The starting design is an 83-residue helical minibinder that rests its first and third helices against 7,8-dihydroneopterin aldolase from Psychrobacter. Every structure and binding outcome here comes from computation, not experiment.

Target sequence: MNSADKVIIKGLKVQAVIGVFDWERAIEQPLVIDVTMTTDITKAGKSDDIADAINYKEVCDDITLWCQQQQAKLIERLAEYIAQGILDKYQTSEVEVTVAKPTAIAEADAVAVQIVRSAS

Starting design: GLTLSERLRGARSELDEAAEEMLEEAAETGDQRRARRKLLRKLRRIFRKHGITPREAEEPTEYYLRYFAWQVREFRAARAAAQ

Computed backbone of the complex, before any changes:
Amino acid sequence: MNSADKVIIKGLKVQAVIGVFDWERAIEQPLVIDVTMTTDITKAGKSDDIADAINYKEVCDDITLWCQQQQAKLIERLAEYIAQGILDKYQTSEVEVTVAKPTAIAEADAVAVQIVRSAS
Amino acid sequence: GLTLSERLRGARSELDEAAEEMLEEAAETGDQRRARRKLLRKLRRIFRKHGITPREAEEPTEYYLRYFAWQVREFRAARAAAQ
Repeated sequence: MNSADKVIIKGLKVQAVIGVFDWERAIEQPLVIDVTMTTDITKAGKSDDIADAINYKEVCDDITLWCQQQQAKLIERLAEYIAQGILDKYQTSEVEVTVAKPTAIAEADAVAVQIVRSAS
Repeated sequence: GLTLSERLRGARSELDEAAEEMLEEAAETGDQRRARRKLLRKLRRIFRKHGITPREAEEPTEYYLRYFAWQVREFRAARAAAQ
């Protein structure tokens, strides 16, 4: 068993309602999401069977749906929601989630939060 | 009657279409400065049409201009990677 293996989703772009201001409640803004899921990939690597692997397409679809359904005010809340959703649905012991707003600050490339959460 | 949020929601598809149209023009012509000026004029027209005052439009305008700039950078980065 290799508990250090990762499945990585990098740069997932989602349009969603995010933010506390009145104008933000009315329009969708881009979010850029990175996820790193700690999971043992040995079995999938040997079997070449999709049933033994995390379906990362499904993970991306879930994240997109969750962002759009939540219409969160804070990216901290959204990061927490995504992390818990992944831990609840997928076979992963630990997830790192980064949620970035590339349009938040003119002088910065993005404003982001990054969290790590473990299965209990 | 209508709140700013309600007026902006009513304008949203037009605002989004204006931004996408000007991104396409910037890509086709290579003249992002001209496309940005056209976007600003389109945004002002749309806001006025929907009863959104210049003061109310300040932050939404800055958002759409930042979105435009970000997308131009993304397009350029993607093209450079494909060379």

From helix 1, binder Leu8 meets target Trp23 and binder Arg12 meets target Ile27. Helix 3 lays Glu59, Pro60, Tyr63, Arg66, Tyr67, Trp70 and Glu74 across a target surface running from Trp23 past Pro30 and Thr103 to Lys13. This design begins as the current lead.

## Tyr63Phe and Tyr64Met

Binder Tyr63 lies against target Trp23, Ile27, Gln29, Pro30 and Thr103 and hydrogen-bonds to the Glu28 backbone, while binder Tyr64 grazes Ile27. What happens when both tyrosines go?

The variant scores about level with the current lead. Phe63 keeps the packing without the hydrogen bond, and Met64 makes no lasting contact. The hydroxyl at 63 seems dispensable, though a new hydrogen bond from binder Tyr67 to target Gln15 may compensate.

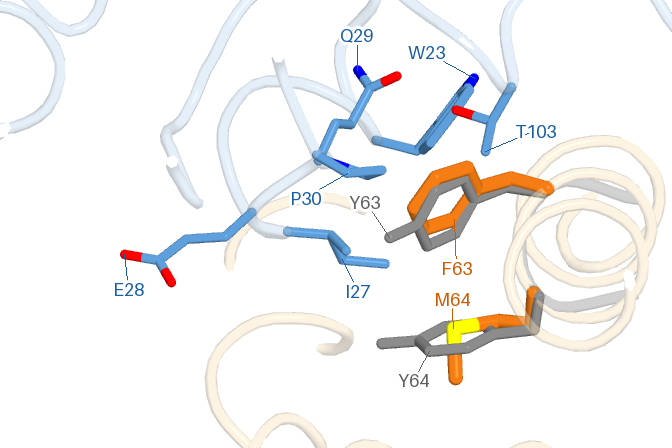
Tyr63Phe and Tyr64Met, with old side chains gray, new ones orange, and target residues including Trp23, Ile27 and Pro30 blue. Here and below, any dashes link polar atoms that lie close in one sampled model; the discussion ignores those that don't recur across predictions.

## Arg9His and Glu59Asn

Binder Arg9 brushes target Arg25 and Ala26, and binder Glu59 touches and hydrogen-bonds to target Trp23. How do shorter polar residues fare?

They are predicted to diminish binding. His9 skims Ala26, and Asn59 still touches Trp23 but loses the hydrogen bond, a plausible cause.

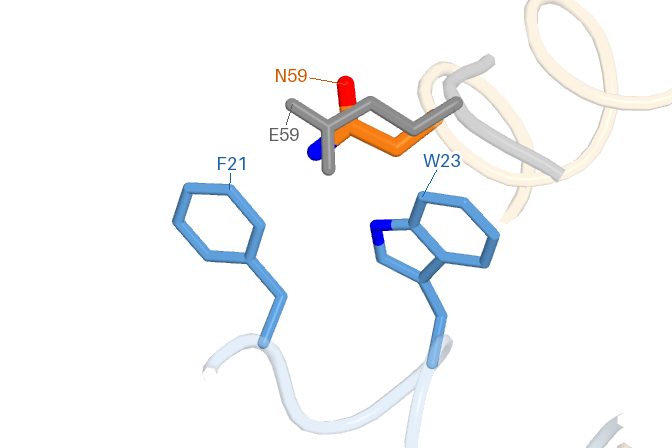
Glu59Asn beside target Phe21 and Trp23.

## Glu59Tyr and Trp70Ile

Binder Glu59 bonds to target Trp23, while binder Trp70 covers target Lys13, Pro30 and Pro102. What if one site gains a ring and the other loses its rings?

This is expected to reduce affinity sharply. Tyr59 meets Trp23 without a hydrogen bond, and Ile70 touches Pro102 and Thr103 but leaves Lys13 and Pro30. Either loss could matter.

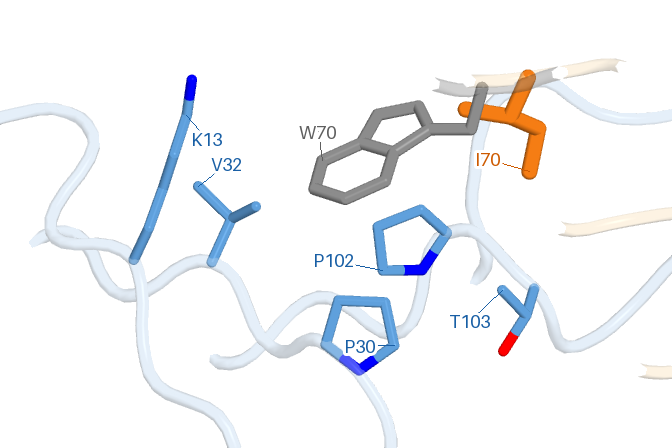
Trp70Ile among target Lys13, Pro30, Val32, Pro102 and Thr103.

## Arg12Ile and Glu74Gln

Binder Arg12 leans on target Ile27, and binder Glu74 forms a salt bridge with target Lys13. Does removing both charges matter?

Predicted binding hardly moves. Ile12 keeps the Ile27 contact, while Gln74 only grazes Lys13, suggesting the salt bridge is not essential.

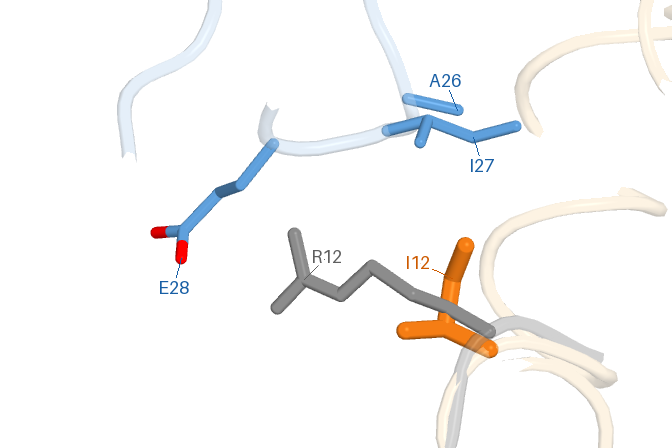
Arg12Ile near target Ala26, Ile27 and Glu28.

## Arg9Ser and Arg12Lys

These binder arginines face target Arg25, Ala26 and Ile27, with Arg9 making only light contact. What does replacing both do?

The result is computed to be roughly neutral. Ser9 skims Ala26, Lys12 shifts to target Glu28, and binder Tyr64 settles onto Ile27, perhaps filling in.

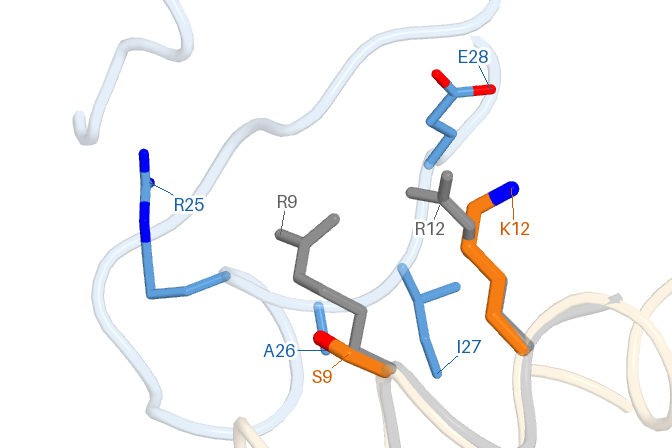
Arg9Ser and Arg12Lys opposite target Arg25 through Glu28.

## Tyr67His and Glu74Asp

Binder Tyr67 sits on target Pro30 and Thr103, and binder Glu74 pairs with target Lys13. How does a smaller side chain at each site do?

The variant scores far below the current lead. His67 and Asp74 keep the same partners, salt bridge included, so the contacts do not explain the drop.

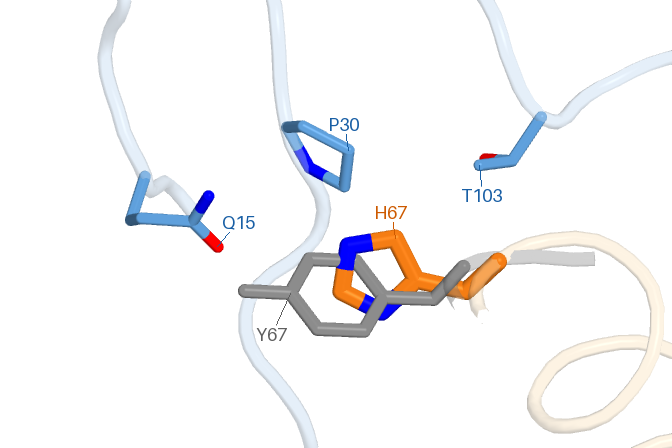
Tyr67His with target Gln15, Pro30 and Thr103.

## Arg9Pro and Tyr64Leu

Binder Arg9 only just reaches target Arg25 and Ala26, as binder Tyr64 does target Ile27. What follows from proline and leucine here?

The pair is computed to be unfavorable. Pro9 meets Ala26, and helix 1 gains contacts with target Asp22 and Trp23, but Leu64 finds no stable partner. Binder Tyr63 loses target Glu28 and Pro30, and binder Trp70 loses target Lys13. Proline distorts helices and may shift how the binder sits.

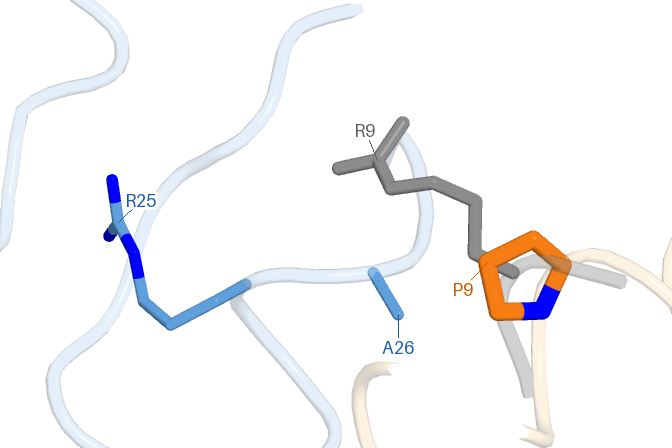
Arg9Pro next to target Arg25 and Ala26.

## Arg66Gly

Binder Arg66 stretches along target loop residues Thr103 and Ala106. What happens without its side chain?

The replacement is predicted to diminish binding greatly. Gly66 scarcely reaches the loop, binder Tyr63 loses its hydrogen bond, and binder Tyr67 leaves target Pro30. A new salt bridge from binder Arg73 to target Asp109 does not compensate. Lost packing and a more flexible helix probably both contribute.

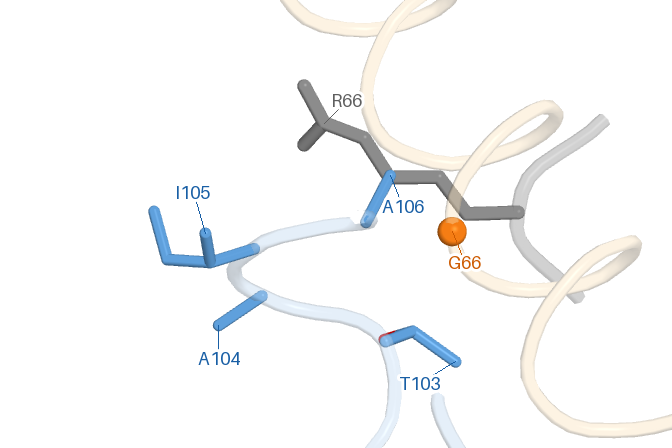
Arg66Gly beside target Thr103 through Ala106.

## Glu59Ser and Tyr63Thr

Binder Glu59 and Tyr63 both contact target Trp23, and the tyrosine spans the middle of the site. How do small hydroxyl-bearing residues compare?

They score far below the current lead. The binder cannot be placed reliably, so its new contacts are unknown. Too much of the central interface has probably been removed.

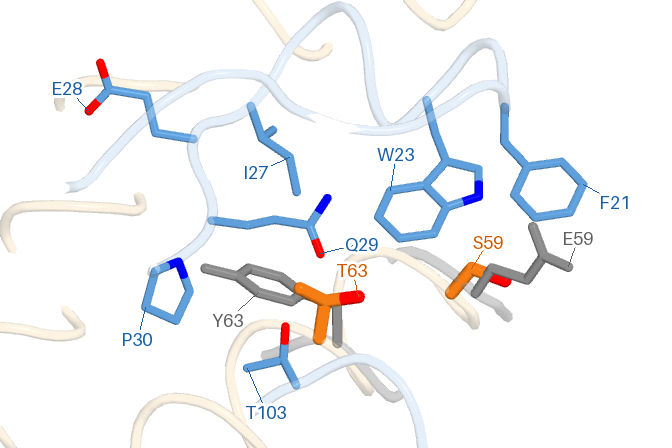
Glu59Ser and Tyr63Thr with target residues including Trp23, Ile27 and Pro30.

## Ser5Arg

Binder Ser5 lightly touches target Asp22, Arg25 and Ala26. What does a long, positive side chain do here?

Expected affinity stays about the same. Arg5 forms a salt bridge with Asp22 and lies against Arg25 and Ala26, but the cost of ordering and desolvating arginine may cancel the gain.

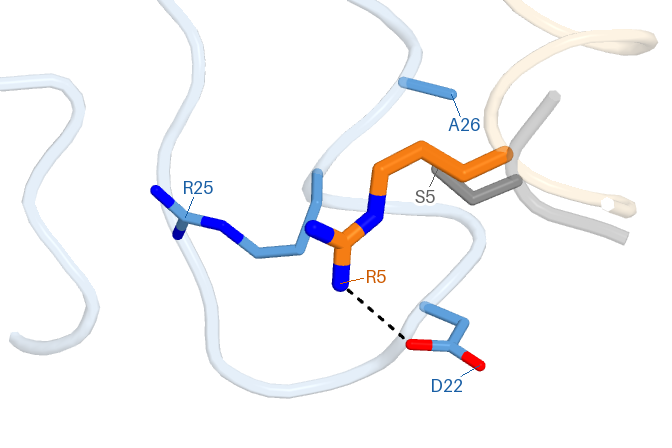
Ser5Arg facing target Asp22, Arg25 and Ala26.

## Arg12Val and Tyr64Leu

Binder Arg12 rests on target Ile27, which binder Tyr64 brushes. How do two aliphatic neighbors suit it?

They are expected to reduce affinity. Val12 keeps the contact, Leu64 makes no lasting one, and binder Tyr63 slips off target Pro30. Both Leu64 variants show that slip, which casts suspicion on leucine without isolating it.

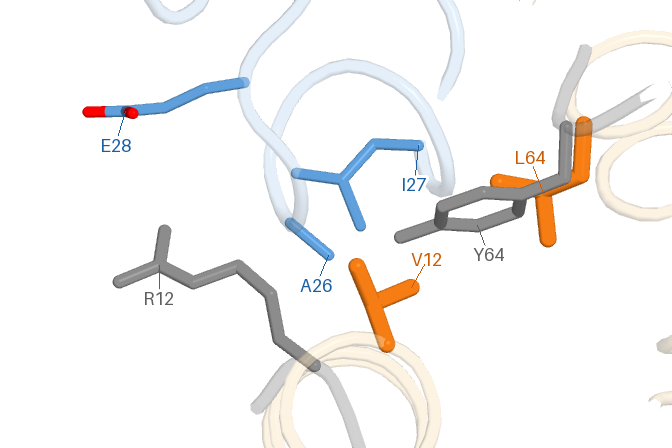
Arg12Val and Tyr64Leu around target Ala26, Ile27 and Glu28.

## Arg9Asn and Glu74Phe

Binder Arg9 skims target Arg25 and Ala26, while binder Glu74 offsets the charge of target Lys13. What comes of an amide and an aromatic ring?

The variant is computed to be strongly unfavorable. Asn9 grazes Ala26, and Phe74 presses against Lys13 with no salt bridge. Since glutamine is tolerated at 74, the lysine may prefer a polar neighbor, although Asn9 could share the blame.

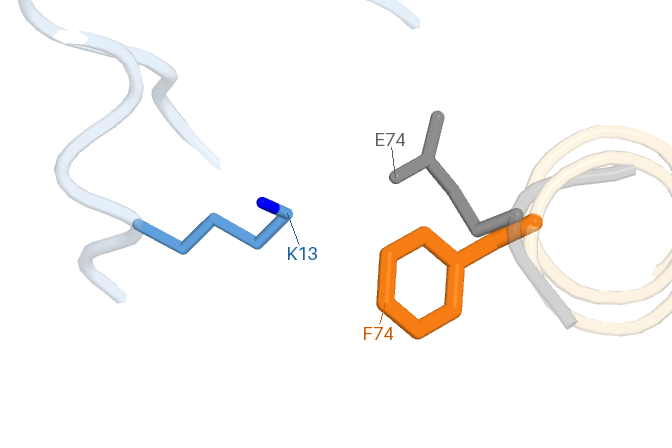
Glu74Phe beside target Lys13.

## Ser5Arg and Tyr67Leu

Binder Ser5 hardly reaches target Asp22, Arg25 and Ala26, and binder Tyr67 covers target Pro30 and Thr103. What if arginine at 5 comes with leucine at 67?

Together they are predicted to boost binding, and this variant becomes the current lead. Arg5 again pairs with Asp22, Leu67 keeps both of the tyrosine's partners, and binder Leu8 gains Ala26. Because Ser5Arg alone changes little, the gain likely comes from a better-fitting leucine or from the combination.

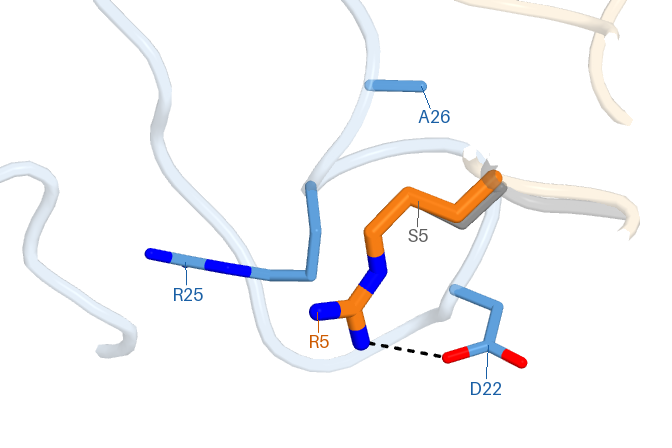
Ser5Arg alongside target Asp22, Arg25 and Ala26.

## Leu4Phe

Binder Leu4, near the start of helix 1, has no consistent target contact. Does a ring change anything?

It is expected to enhance affinity and is carried forward. Phe4 reaches target Trp23, and binder Leu8 adds target Ile27. The larger side chain probably buries more of the tryptophan.

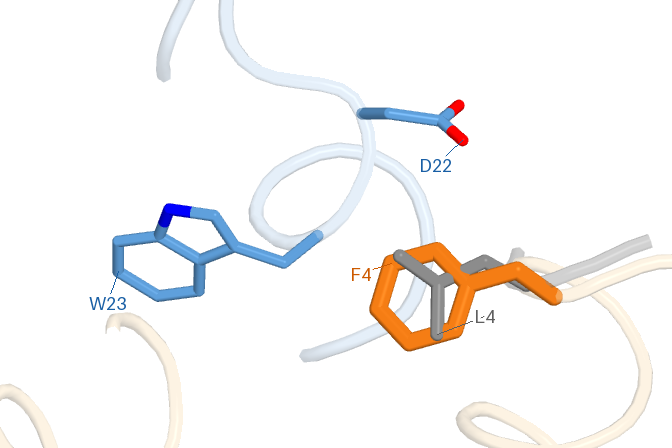
Leu4Phe near target Asp22 and Trp23.

## Phe4Arg

Binder Phe4 now lies on target Trp23, next to the acidic Asp22. How does a positive charge compare?

This variant scores below the current lead, so Phe4 stays. Arg4 trades the Trp23 contact for a salt bridge with Asp22, suggesting that aromatic packing is worth more here.

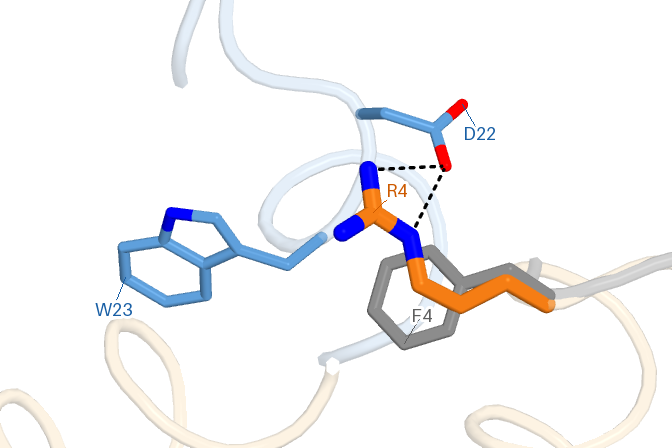
Phe4Arg with target Asp22 and Trp23.

## Leu67Met

Binder Leu67 nestles against target Pro30 and Thr103. What about an unbranched hydrophobic side chain?

Methionine is predicted to diminish binding, and leucine is kept. Met67 touches Thr103 but misses Pro30, perhaps because its flexible chain fits the proline ring less snugly.

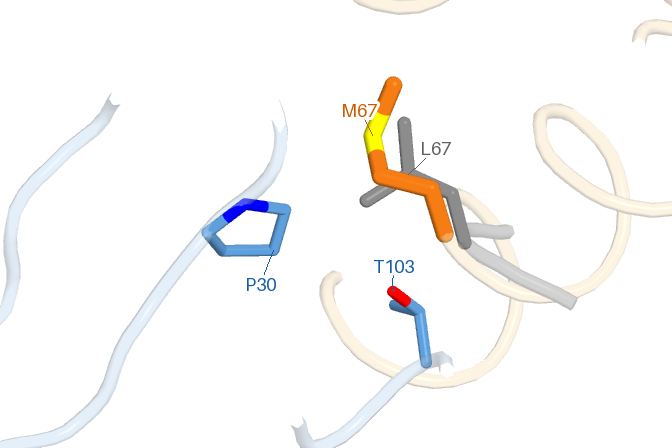
Leu67Met beside target Pro30 and Thr103.

## Arg12Ala and Tyr63Phe

In the current lead, binder Arg12 touches target Ile27, while binder Tyr63 meets target Trp23, Ile27, Gln29 and Thr103 without its original hydrogen bond. What does trimming both do?

The variant scores above the current lead and takes its place. Phe63 adds target Pro30, Ala12 grazes target Ala26 and Ile27, and binder Arg5 leaves Ala26. Shedding an unpaired hydroxyl may help, which could explain why the earlier Phe63 variant, giving up a bonded one, shows no gain. Neither replacement is tested alone, however.

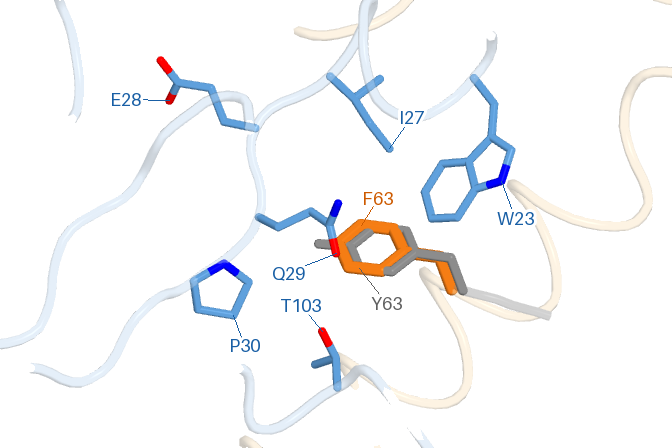
Tyr63Phe among target Trp23, Ile27, Glu28, Gln29, Pro30 and Thr103.

## What the target wants

This last variant is the best overall. It carries Leu4Phe, Ser5Arg, Arg12Ala, Tyr63Phe and Tyr67Leu, scores far above the start, and has a confidently predicted interface.

Final design: GLTFRERLRGAASELDEAAEEMLEEAAETGDQRRARRKLLRKLRRIFRKHGITPREAEEPTEFYLRLFAWQVREFRAARAAAQ

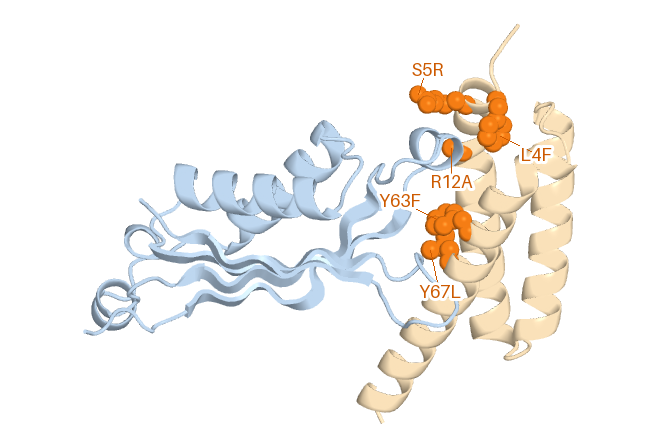
The final complex, with the target pale blue, the binder pale orange and the replaced side chains as orange spheres.

The predictions favor hydrophobic cover for target Trp23, Ile27 and Pro30. On the binder, that means phenylalanine at 4, an aromatic ring at 63, leucine at 67 and probably tryptophan at 70, supported by the untested Leu8 and Pro60.

Around this core, they favor binder Glu59 hydrogen-bonded to target Trp23, binder Arg66 along target Thr103 and Ala106, and glutamate or glutamine at 74 facing target Lys13. Binder positions 5 and 12 appear more permissive, and an added salt bridge alone brings no predicted gain.

The predictions argue against glycine at 66, arginine at 4 and methionine at 67. Less certainly, because these replacements come in pairs, they also disfavor losing the hydrogen bond at 59, removing the rings at 63 or 70, and placing proline at 9, leucine at 64, histidine at 67, or aspartate or phenylalanine at 74.